Client: The target is a tetratricopeptide repeat protein from Demerecviridae, possibly just one domain of it: MKASNLVALANIIETNASDYAVISITDNAIDGLTVVLERVDSGHVLTVQGDTLSELEQAIINGVQPF

The starting nanobody, numbered sequentially like the target, is: EVQLVESGGGLVQAGDSLRLSCTASGRTSNIAGMAWFRQAPGKEREFVSVIILNDGRTDYADSVRGRFSISADSAKNTVYLQMNSLKPEDTAVYYCAVSETYSVRRTRNENYYSHWGQGTQVTVSS

The predicted pose of the binder on its target:
């Protein structure tokens, strides 16, 4: 994973999921990018996957929505 | 952690309807999507349908679109598959699966799903 993609991902997370802490970021050929987030106030775990940064951003936006 | 129990399978005639249920228990708070797959004898397991619990988005395999309908009852952690106009080629073991990961594109892939039920047999005779 290139450093520029990591910076872009950090901005996506801060923009869309600022109340979440980053637990892990995994990049592999089988799953693409996988990010595990944990909401700081509740401990709720949110896991998102995308093959591109745009897909990952959309998954984060969908995953942070109220159920 | 997450346990899945399918029910509703059976033997029916072509043209009949059948409704499958799958209830998730255990650590259910992180479930992002619930899906049905099926496996006919001698064939690979194939995607049937998925529902994304957060926004209600659904998807269907082309072979069942317009005949099958997926729905969820979030309060009961239960997903249903309504199967109408059943055909002999729908004969298979039907598996419930859950994913704890939100994804835009990979919801048809078996590898997207982390927990699987034991399956329920559906047999459609002509």
């Amino acid at each position: 994973m290139k450093a520029s993609n990591l910076v872009a991902l950090a901005n996506i997370i801060e923009t869309n999921a600022s109340d979440y802490a980053v637990i892990s970021i995994t990049d592999n050929a089988i799953d693409g990018l996988t990010v595990v987030l944990e909401r700081v106030d509740s401990g709720h775990v949110l896991t998102v996957q995308g093959d591109t940064l745009s897909e990952l951003e959309q998954a984060i936006i969908n995953g942070v929505q109220p159920f | 952690e997450v346990q899945l129990v399918e029910s509703g399978g059976g033997l029916v005639q072509a043209g009949d309807s059948l409704r499958l249920s799958c209830t998730a228990s255990g650590r259910t708070s992180n479930i992002a999507g619930m899906a049905w797959f099926r496996q006919a004898p001698g064939k690979e397991r194939e995607f049937v349908s998925v529902i994304i619990l957060n926004d209600g988005r659904t998807d269907y395999a082309d072979s069942v679109r317009g005949r099958f309908s997926i729905s969820a009852d979030s309060a009961k952690n239960t997903v249903y598959l309504q199967m109408n106009s059943l055909k002999p080629e729908d004969t298979a073991v039907y598996y419930c699966a859950v994913s704890e990961t939100y994804s835009v594109r990979r919801t048809r892939n078996e590898n997207y799903y982390s927990h699987w039920g034991q399956g329920t047999q559906v047999t459609v005779s002509s």

Consultant: All structures and binding outcomes here are computed predictions, with no experiment behind them.

Client: Is binding preserved, improved or reduced by Y102S/R105K/R106H?

Consultant: Reduced, by prediction. In the binder's CDR3 loop, Tyr102 rests on target Leu46 and Gly63 and pairs its backbone with Thr47 and Gln49. Binder Arg105 forms a salt bridge with target Glu55, and Arg106 with target Asp51. The variant has no reliable pose. Losing the ring and altering both charge pairs could each matter.

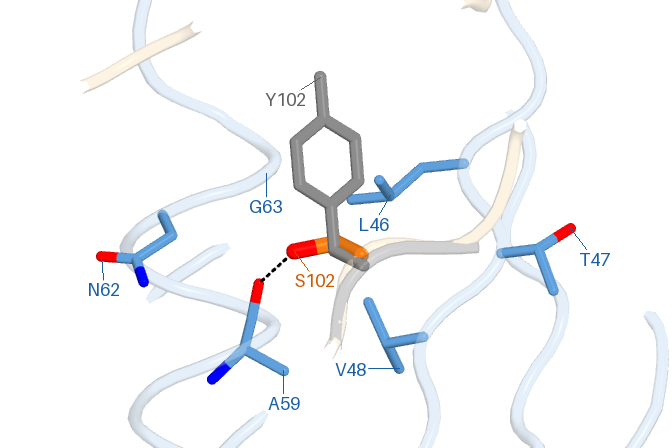
Y102S is shown near target Leu46, Thr47 and Gly63, with the old side chain gray, the new one orange and target residues blue. These views use one predicted model apiece and draw its polar contacts as dashes; the description keeps to bonds found in a majority of the models.

Client: What is the net effect of Y102S/S103Q/R106H?

Consultant: A predicted net loss. Binder Arg105 stays this time, but Ser103, which hydrogen-bonds to target Gln49, becomes a longer glutamine. Again the binder cannot be placed confidently. The two swaps shared with the previous step are suspects, though neither is isolated.

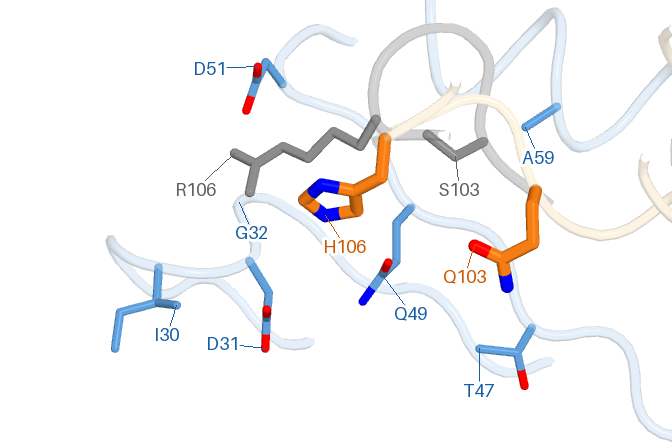
R106H and S103Q are shown near target Asp31, Gln49 and Asp51.

Client: Is S29F likely to hurt the interaction?

Consultant: No, it is predicted to stay about the same. Ser29, in the binder's CDR1, only grazes target His44, and phenylalanine finds no lasting partner. Binder Arg105 adds a salt bridge to target Asp51 without a clear benefit. We keep the parent sequence, meaning the best design so far.

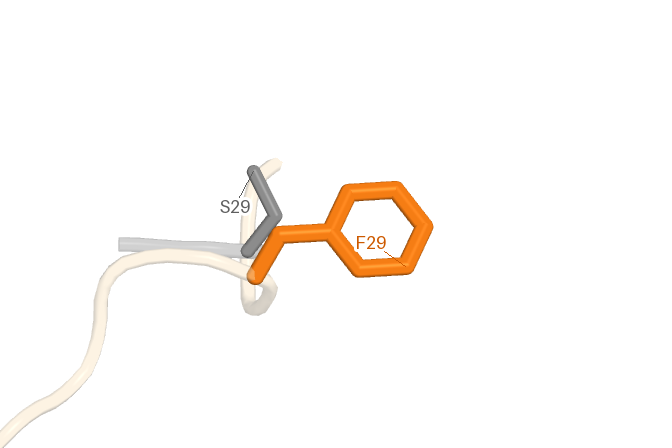
S29F is shown, with no target residue close enough to draw.

Client: If Y112L were made, would binding suffer?

Consultant: No, predicted binding improves. Neither tyrosine nor leucine at this CDR3 position holds a steady contact with the target, so contacts don't explain the gain. An effect on the loop's shape is possible. Y112L joins the parent sequence.

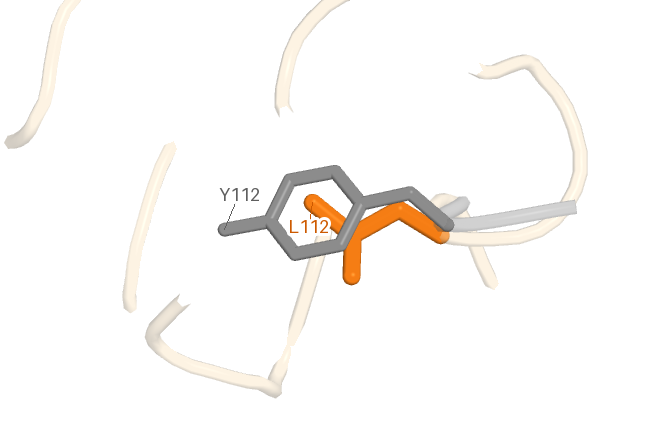
Y112L is shown, with no target residue within drawing range.

Client: Does N30D/D55E/R106Y preserve, improve or reduce binding?

Consultant: It sharply reduces predicted binding. Binder Asn30 brushes target His44 and Val45, and Asp55 in CDR2 hydrogen-bonds to target Asn62. Binder Arg106 bridges to target Asp51, lies against Asp31 and Gln49, and hydrogen-bonds to the Ile30 backbone. No dependable pose remains. Tyrosine cannot offer that acidic patch a positive charge, but the other swaps may contribute.

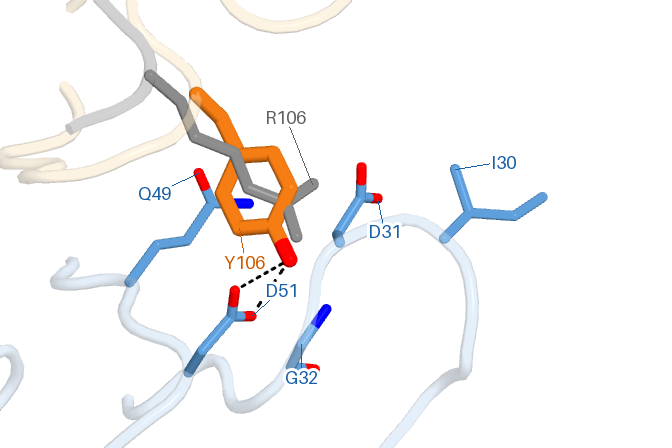
R106Y is shown near target Ile30, Asp31, Gln49 and Asp51.

Client: What is the net effect of S103N alone?

Consultant: A large predicted loss. Binder Ser103 both nestles against target Gln49 and hydrogen-bonds to it, while the asparagine variant has no convincing pose. Asparagine can also form hydrogen bonds, so I infer that serine's small size matters, as it might with the earlier glutamine.

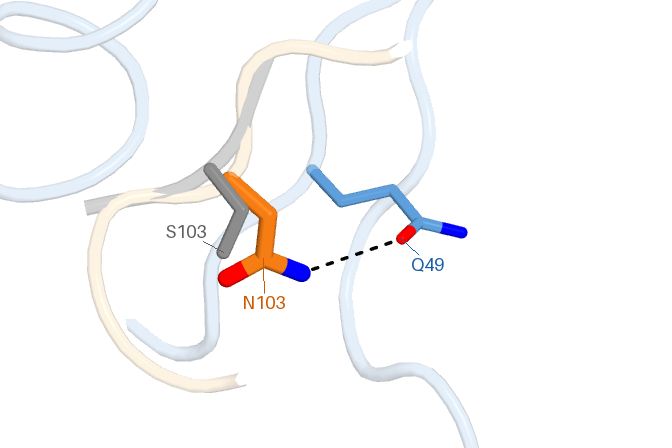
S103N is shown beside target Gln49.

Client: Is T107Q likely to hurt?

Consultant: Yes, the prediction is much worse. Binder Thr107 has no persistent target contact, yet with glutamine the binding arrangement becomes uncertain. It adjoins Arg106, so the loop might be disturbed, but the contacts give no explanation.

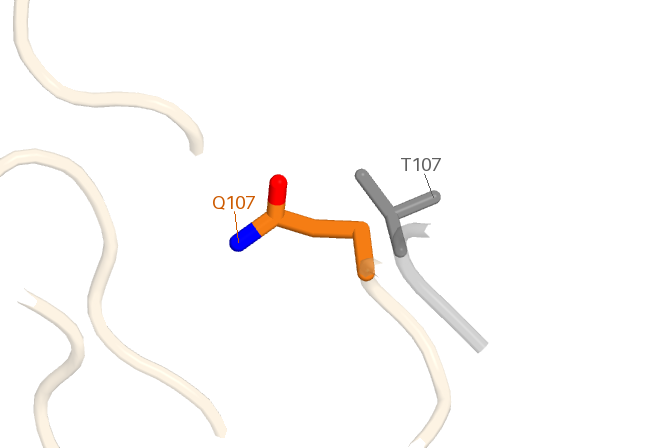
T107Q is shown, with no target residue near enough to include.

Client: Would binding suffer with I52F?

Consultant: Yes, it is expected to suffer badly. Ile52 in the binder's CDR2 only skims target Asn62, and the phenylalanine variant cannot be positioned reliably. So faint a contact hardly accounts for that result.

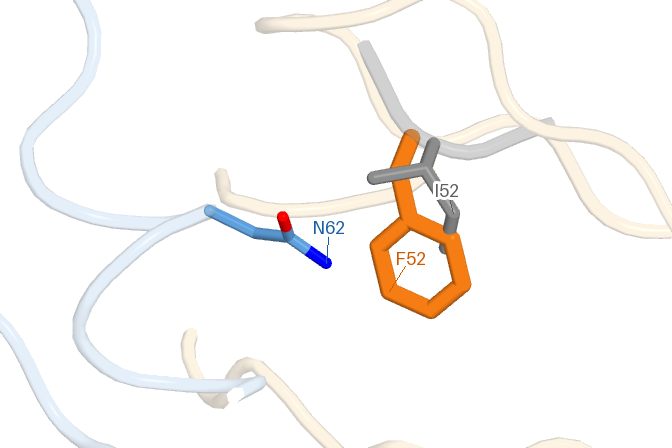
I52F is shown beside target Asn62.

Client: Is binding preserved, improved or reduced by S29F/I52F/T107Q together?

Consultant: Greatly improved, in the prediction, and this becomes the parent sequence, with Y112L retained. None of the new side chains touches the target steadily; the changes appear elsewhere. Binder Asn54 gains a hydrogen bond to the backbone of target Gly63, and trades packing on target Phe67 for a backbone-to-backbone bond with it. Binder Arg57 now rests on target Asn62, while binder Asp55 and Tyr102 lose their contacts with that residue.

The loops may settle differently with the swaps combined. Separately, S29F is about neutral on the starting design and the other two are strongly unfavorable, so the credit belongs to the set.

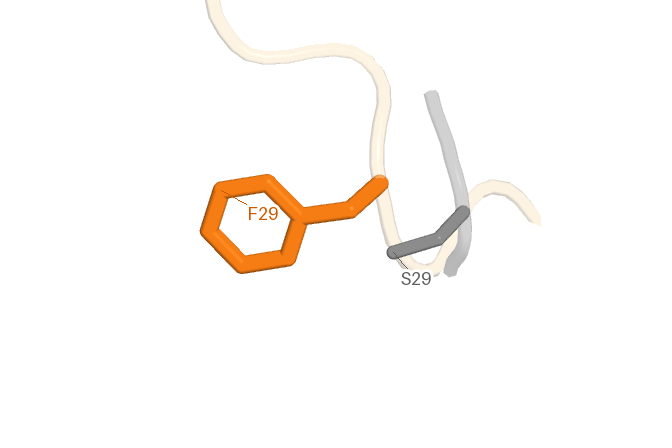
S29F is shown, with no target residue close enough to appear.

Client: What is the net effect of R57W on this parent sequence?

Consultant: A steep computed loss. Binder Arg57 leans on Asn62 in the target's helix, and tryptophan leaves no trustworthy pose. A rigid double ring may fit poorly where a flexible, charged chain meets a polar surface.

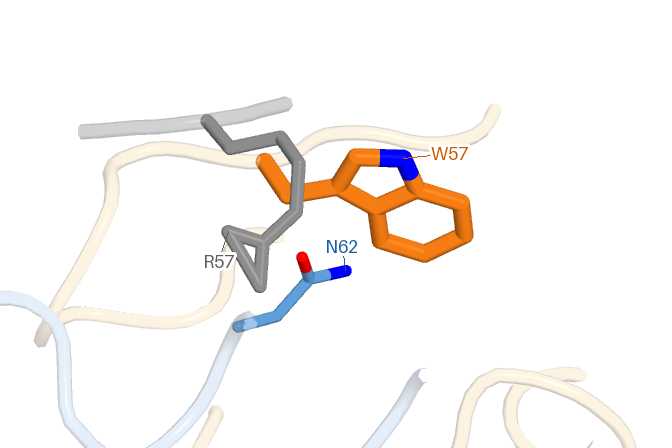
R57W is shown beside target Asn62.

Client: Is N30Y likely to hurt?

Consultant: Yes, severely, according to the prediction. In the current parent sequence, binder Asn30 sits against target Val45 and hydrogen-bonds to its backbone. The tyrosine variant lacks a credible pose. A compact amide probably meets that strand at a distance the long aromatic side chain cannot match.

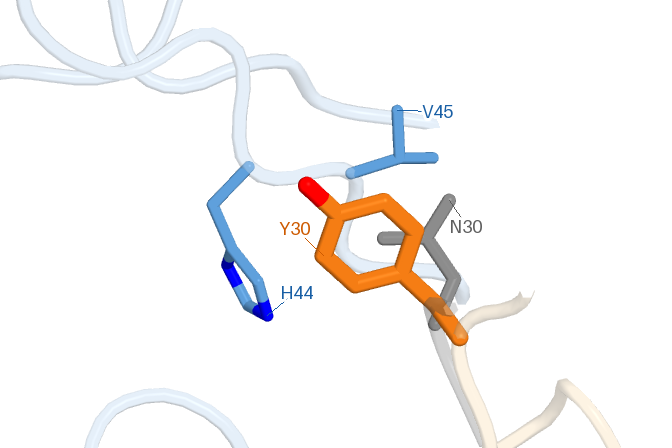
N30Y is shown near target His44 and Val45, with the variant laid onto the earlier design's pose.

Client: If Y102D were made, would binding suffer?

Consultant: Yes, predicted binding falls a long way. Binder Tyr102 spans Leu46 on the target's strand and Gly63 on its helix, and with aspartate the placement is uncertain. Aspartate could in principle keep the backbone bonds to target Thr47 and Gln49, so the ring's packing probably matters. Serine lacks that ring too, and aspartate also brings negative charge to an acidic target.

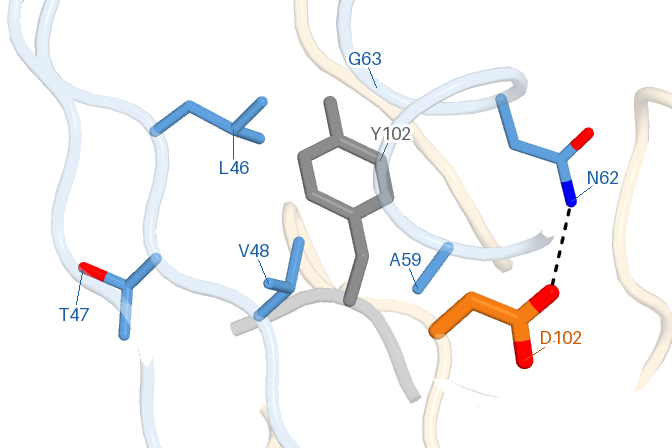
Y102D is shown near target Leu46, Thr47, Val48 and Gly63.

Client: Does N30K/G56H/Y102R preserve, improve or reduce binding?

Consultant: It reduces modelled binding greatly. The binder gives up the Asn30 amide at target Val45 and the Tyr102 ring at target Leu46, and adds bulk at Gly56, which just reaches target Phe67. No clear pose emerges. Added positive charge evidently isn't enough, though the blame can't be divided.

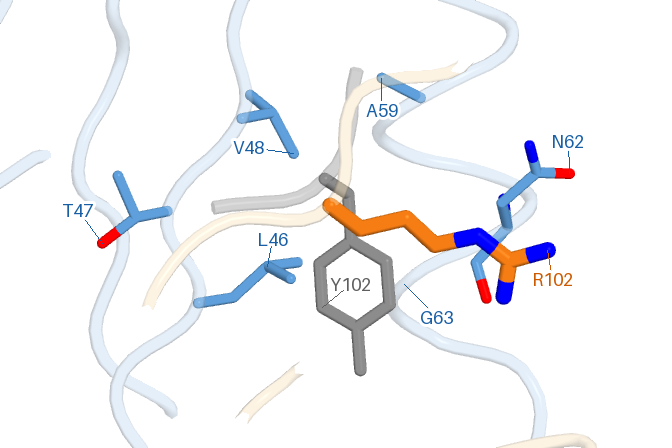
Y102R is shown near target Leu46, Thr47 and Gly63, with the variant overlaid on the earlier design's pose.

Client: What is the net effect of G56D/S103D/R105W?

Consultant: A heavy predicted loss. Binder Arg105 now bridges to both Asp51 and Glu55 of the target, which tryptophan cannot do. Aspartates also replace binder Ser103, beside target Gln49, and binder Gly56. The pose is unresolved, plausibly because the binder loses positive charge and gains negative charge against an acidic partner.

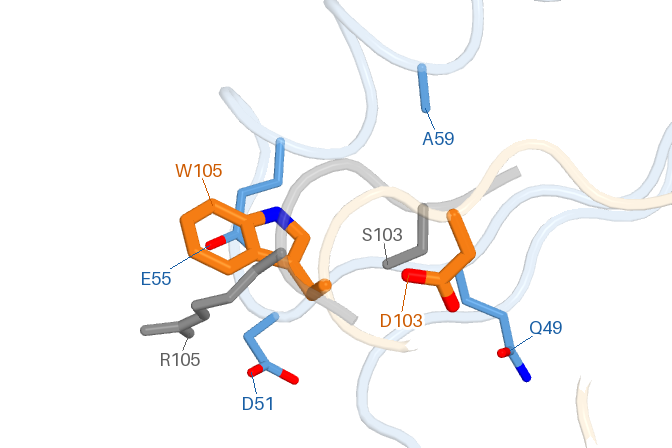
R105W and S103D are shown near target Gln49, Asp51 and Glu55.

Client: Is N54W/Y102N/R106K likely to hurt?

Consultant: Yes, it is predicted to hurt a great deal. Binder Asn54 hydrogen-bonds to the target backbone at Asn62, Gly63 and Gln65, an arrangement tryptophan is unlikely to copy. Binder Tyr102 loses its ring, and lysine keeps the charge of binder Arg106 but not its broad hydrogen-bonding tip. With no reliable pose, any of these could be responsible.

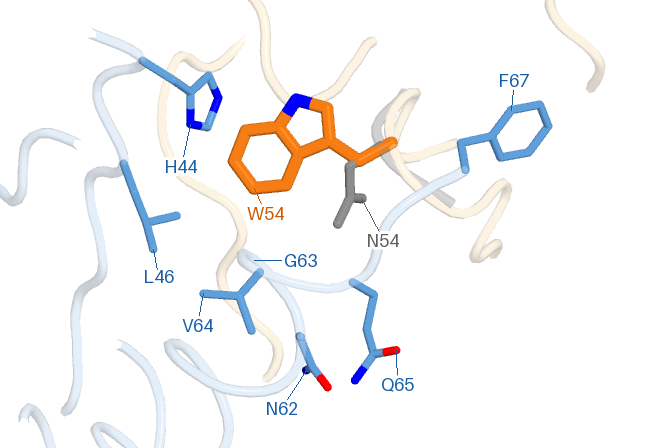
N54W is shown near target Asn62, Gly63, Gln65 and Phe67, with the variant placed on the earlier design's pose.

Client: Would binding suffer with L53N/S103R/R105Y?

Consultant: Yes, the expected drop is large. Binder Leu53 has only a glancing contact with target Phe67 by now. The other swaps put a long arginine beside target Gln49 and remove the charge facing target Asp51 and Glu55. No firm pose results, which suggests that an arginine at binder position 103 cannot simply stand in for Arg105.

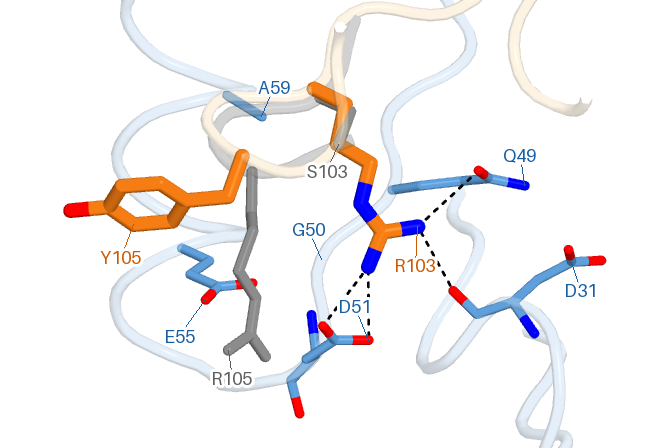
S103R and R105Y are shown near target Gln49, Asp51 and Glu55.

Client: Is binding preserved, improved or reduced by N30V?

Consultant: Strongly reduced, by prediction. The binder still has a defined pose, with Val30 against target His44, but the packing and hydrogen bond at target Val45 are gone. Binder Asn54 also loses its bond to the target's Gln65 backbone. Valine is about asparagine's size, so together with the tyrosine result this suggests the site needs a suitably placed polar group.

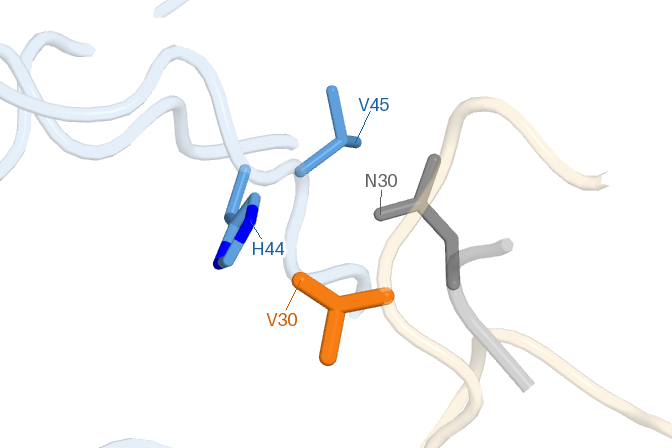
N30V is shown near target His44 and Val45.

Client: What is the net effect of N54Y/G56A/R106Q?

Consultant: A major predicted loss, with a shifted pose. Binder Tyr54 lies on target Leu46, Asn62 and Gly63 without asparagine's hydrogen bonds, and Ala56 has no steady contact. Binder Gln106 keeps the bond to the target's Ile30 backbone but loses the Asp51 salt bridge and nearby packing.

Binder Tyr102 moves off target Leu46 onto Val48 and Ala59, binder Asp55 replaces Arg57 against target Asn62, and binder Thr101 leaves target Val48. The new packing apparently fails to repay the lost polar contacts.

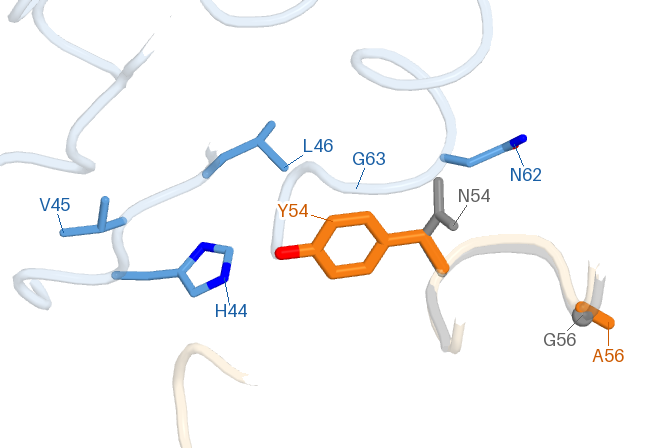
N54Y and G56A are shown near target Leu46, Asn62 and Gly63, with the old binder laid onto the new pose.

Client: Is D55P likely to hurt?

Consultant: Yes, it is predicted to be far worse. Binder Asp55 rests against target Gln65, and the proline variant has no dependable pose. Proline restricts the backbone and removes its NH, which might distort the loop right next to binder Asn54.

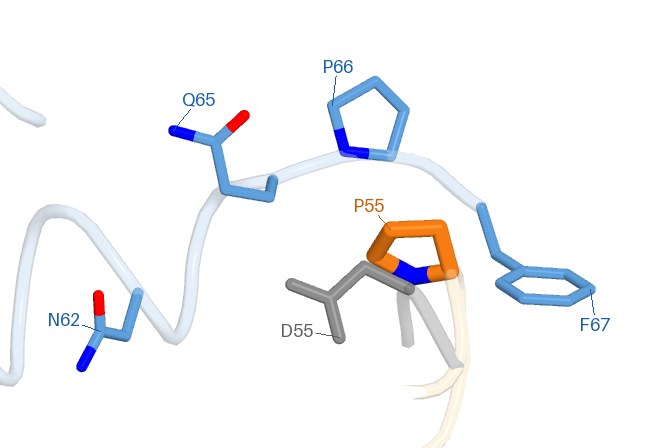
D55P is shown near target Asn62, Gln65 and Phe67, with the variant superimposed on the earlier design's pose.

Client: Which design is best overall, and what does this target want?

Consultant: The best carries S29F/I52F/T107Q/Y112L. It has a confidently modelled interface and far better predicted binding than the start: EVQLVESGGGLVQAGDSLRLSCTASGRTFNIAGMAWFRQAPGKEREFVSVIFLNDGRTDYADSVRGRFSISADSAKNTVYLQMNSLKPEDTAVYYCAVSETYSVRRQRNENLYSHWGQGTQVTVSS

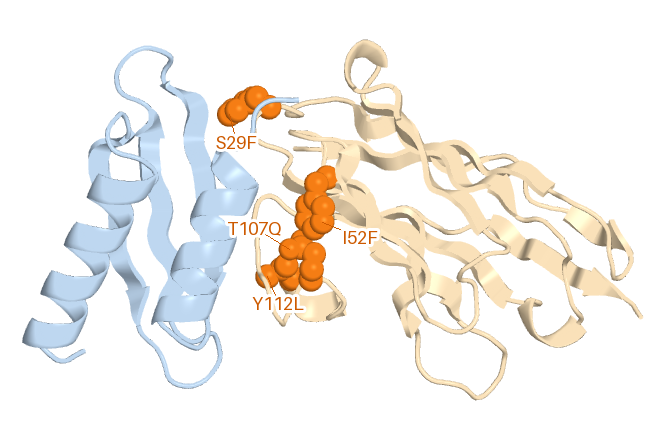
The whole final complex is shown with the target pale blue, the binder pale orange and the side chains that differ from the start as orange spheres.

Consultant: The predictions favor a CDR3 that follows the target's strand. Binder Thr101 lies along target Thr47 to Gln49, aromatic Tyr102 covers target Leu46 and Gly63, and small, polar Ser103 meets target Gln49. Binder Val104 packs against the target's helix at Glu55, Gln58 and Ala59. Binder Arg105 and Arg106 answer the acidic patch of target Asp31, Asp51 and Glu55, although neither is ever swapped alone.

In the other loops, they favor compact amides at binder positions 30 and 54 to hydrogen-bond with the target backbone, with binder Asp55 beside target Gln65 and Arg57 on target Asn62. The four retained swaps seem to act indirectly, and Phe52 and Gln107 are favored only in combination, alongside Phe29.

The predictions argue against losing the ring at binder position 102, enlarging Ser103, replacing the interface arginines, putting proline at 55, or trading the hydrogen-bonding asparagines for hydrophobic or aromatic side chains.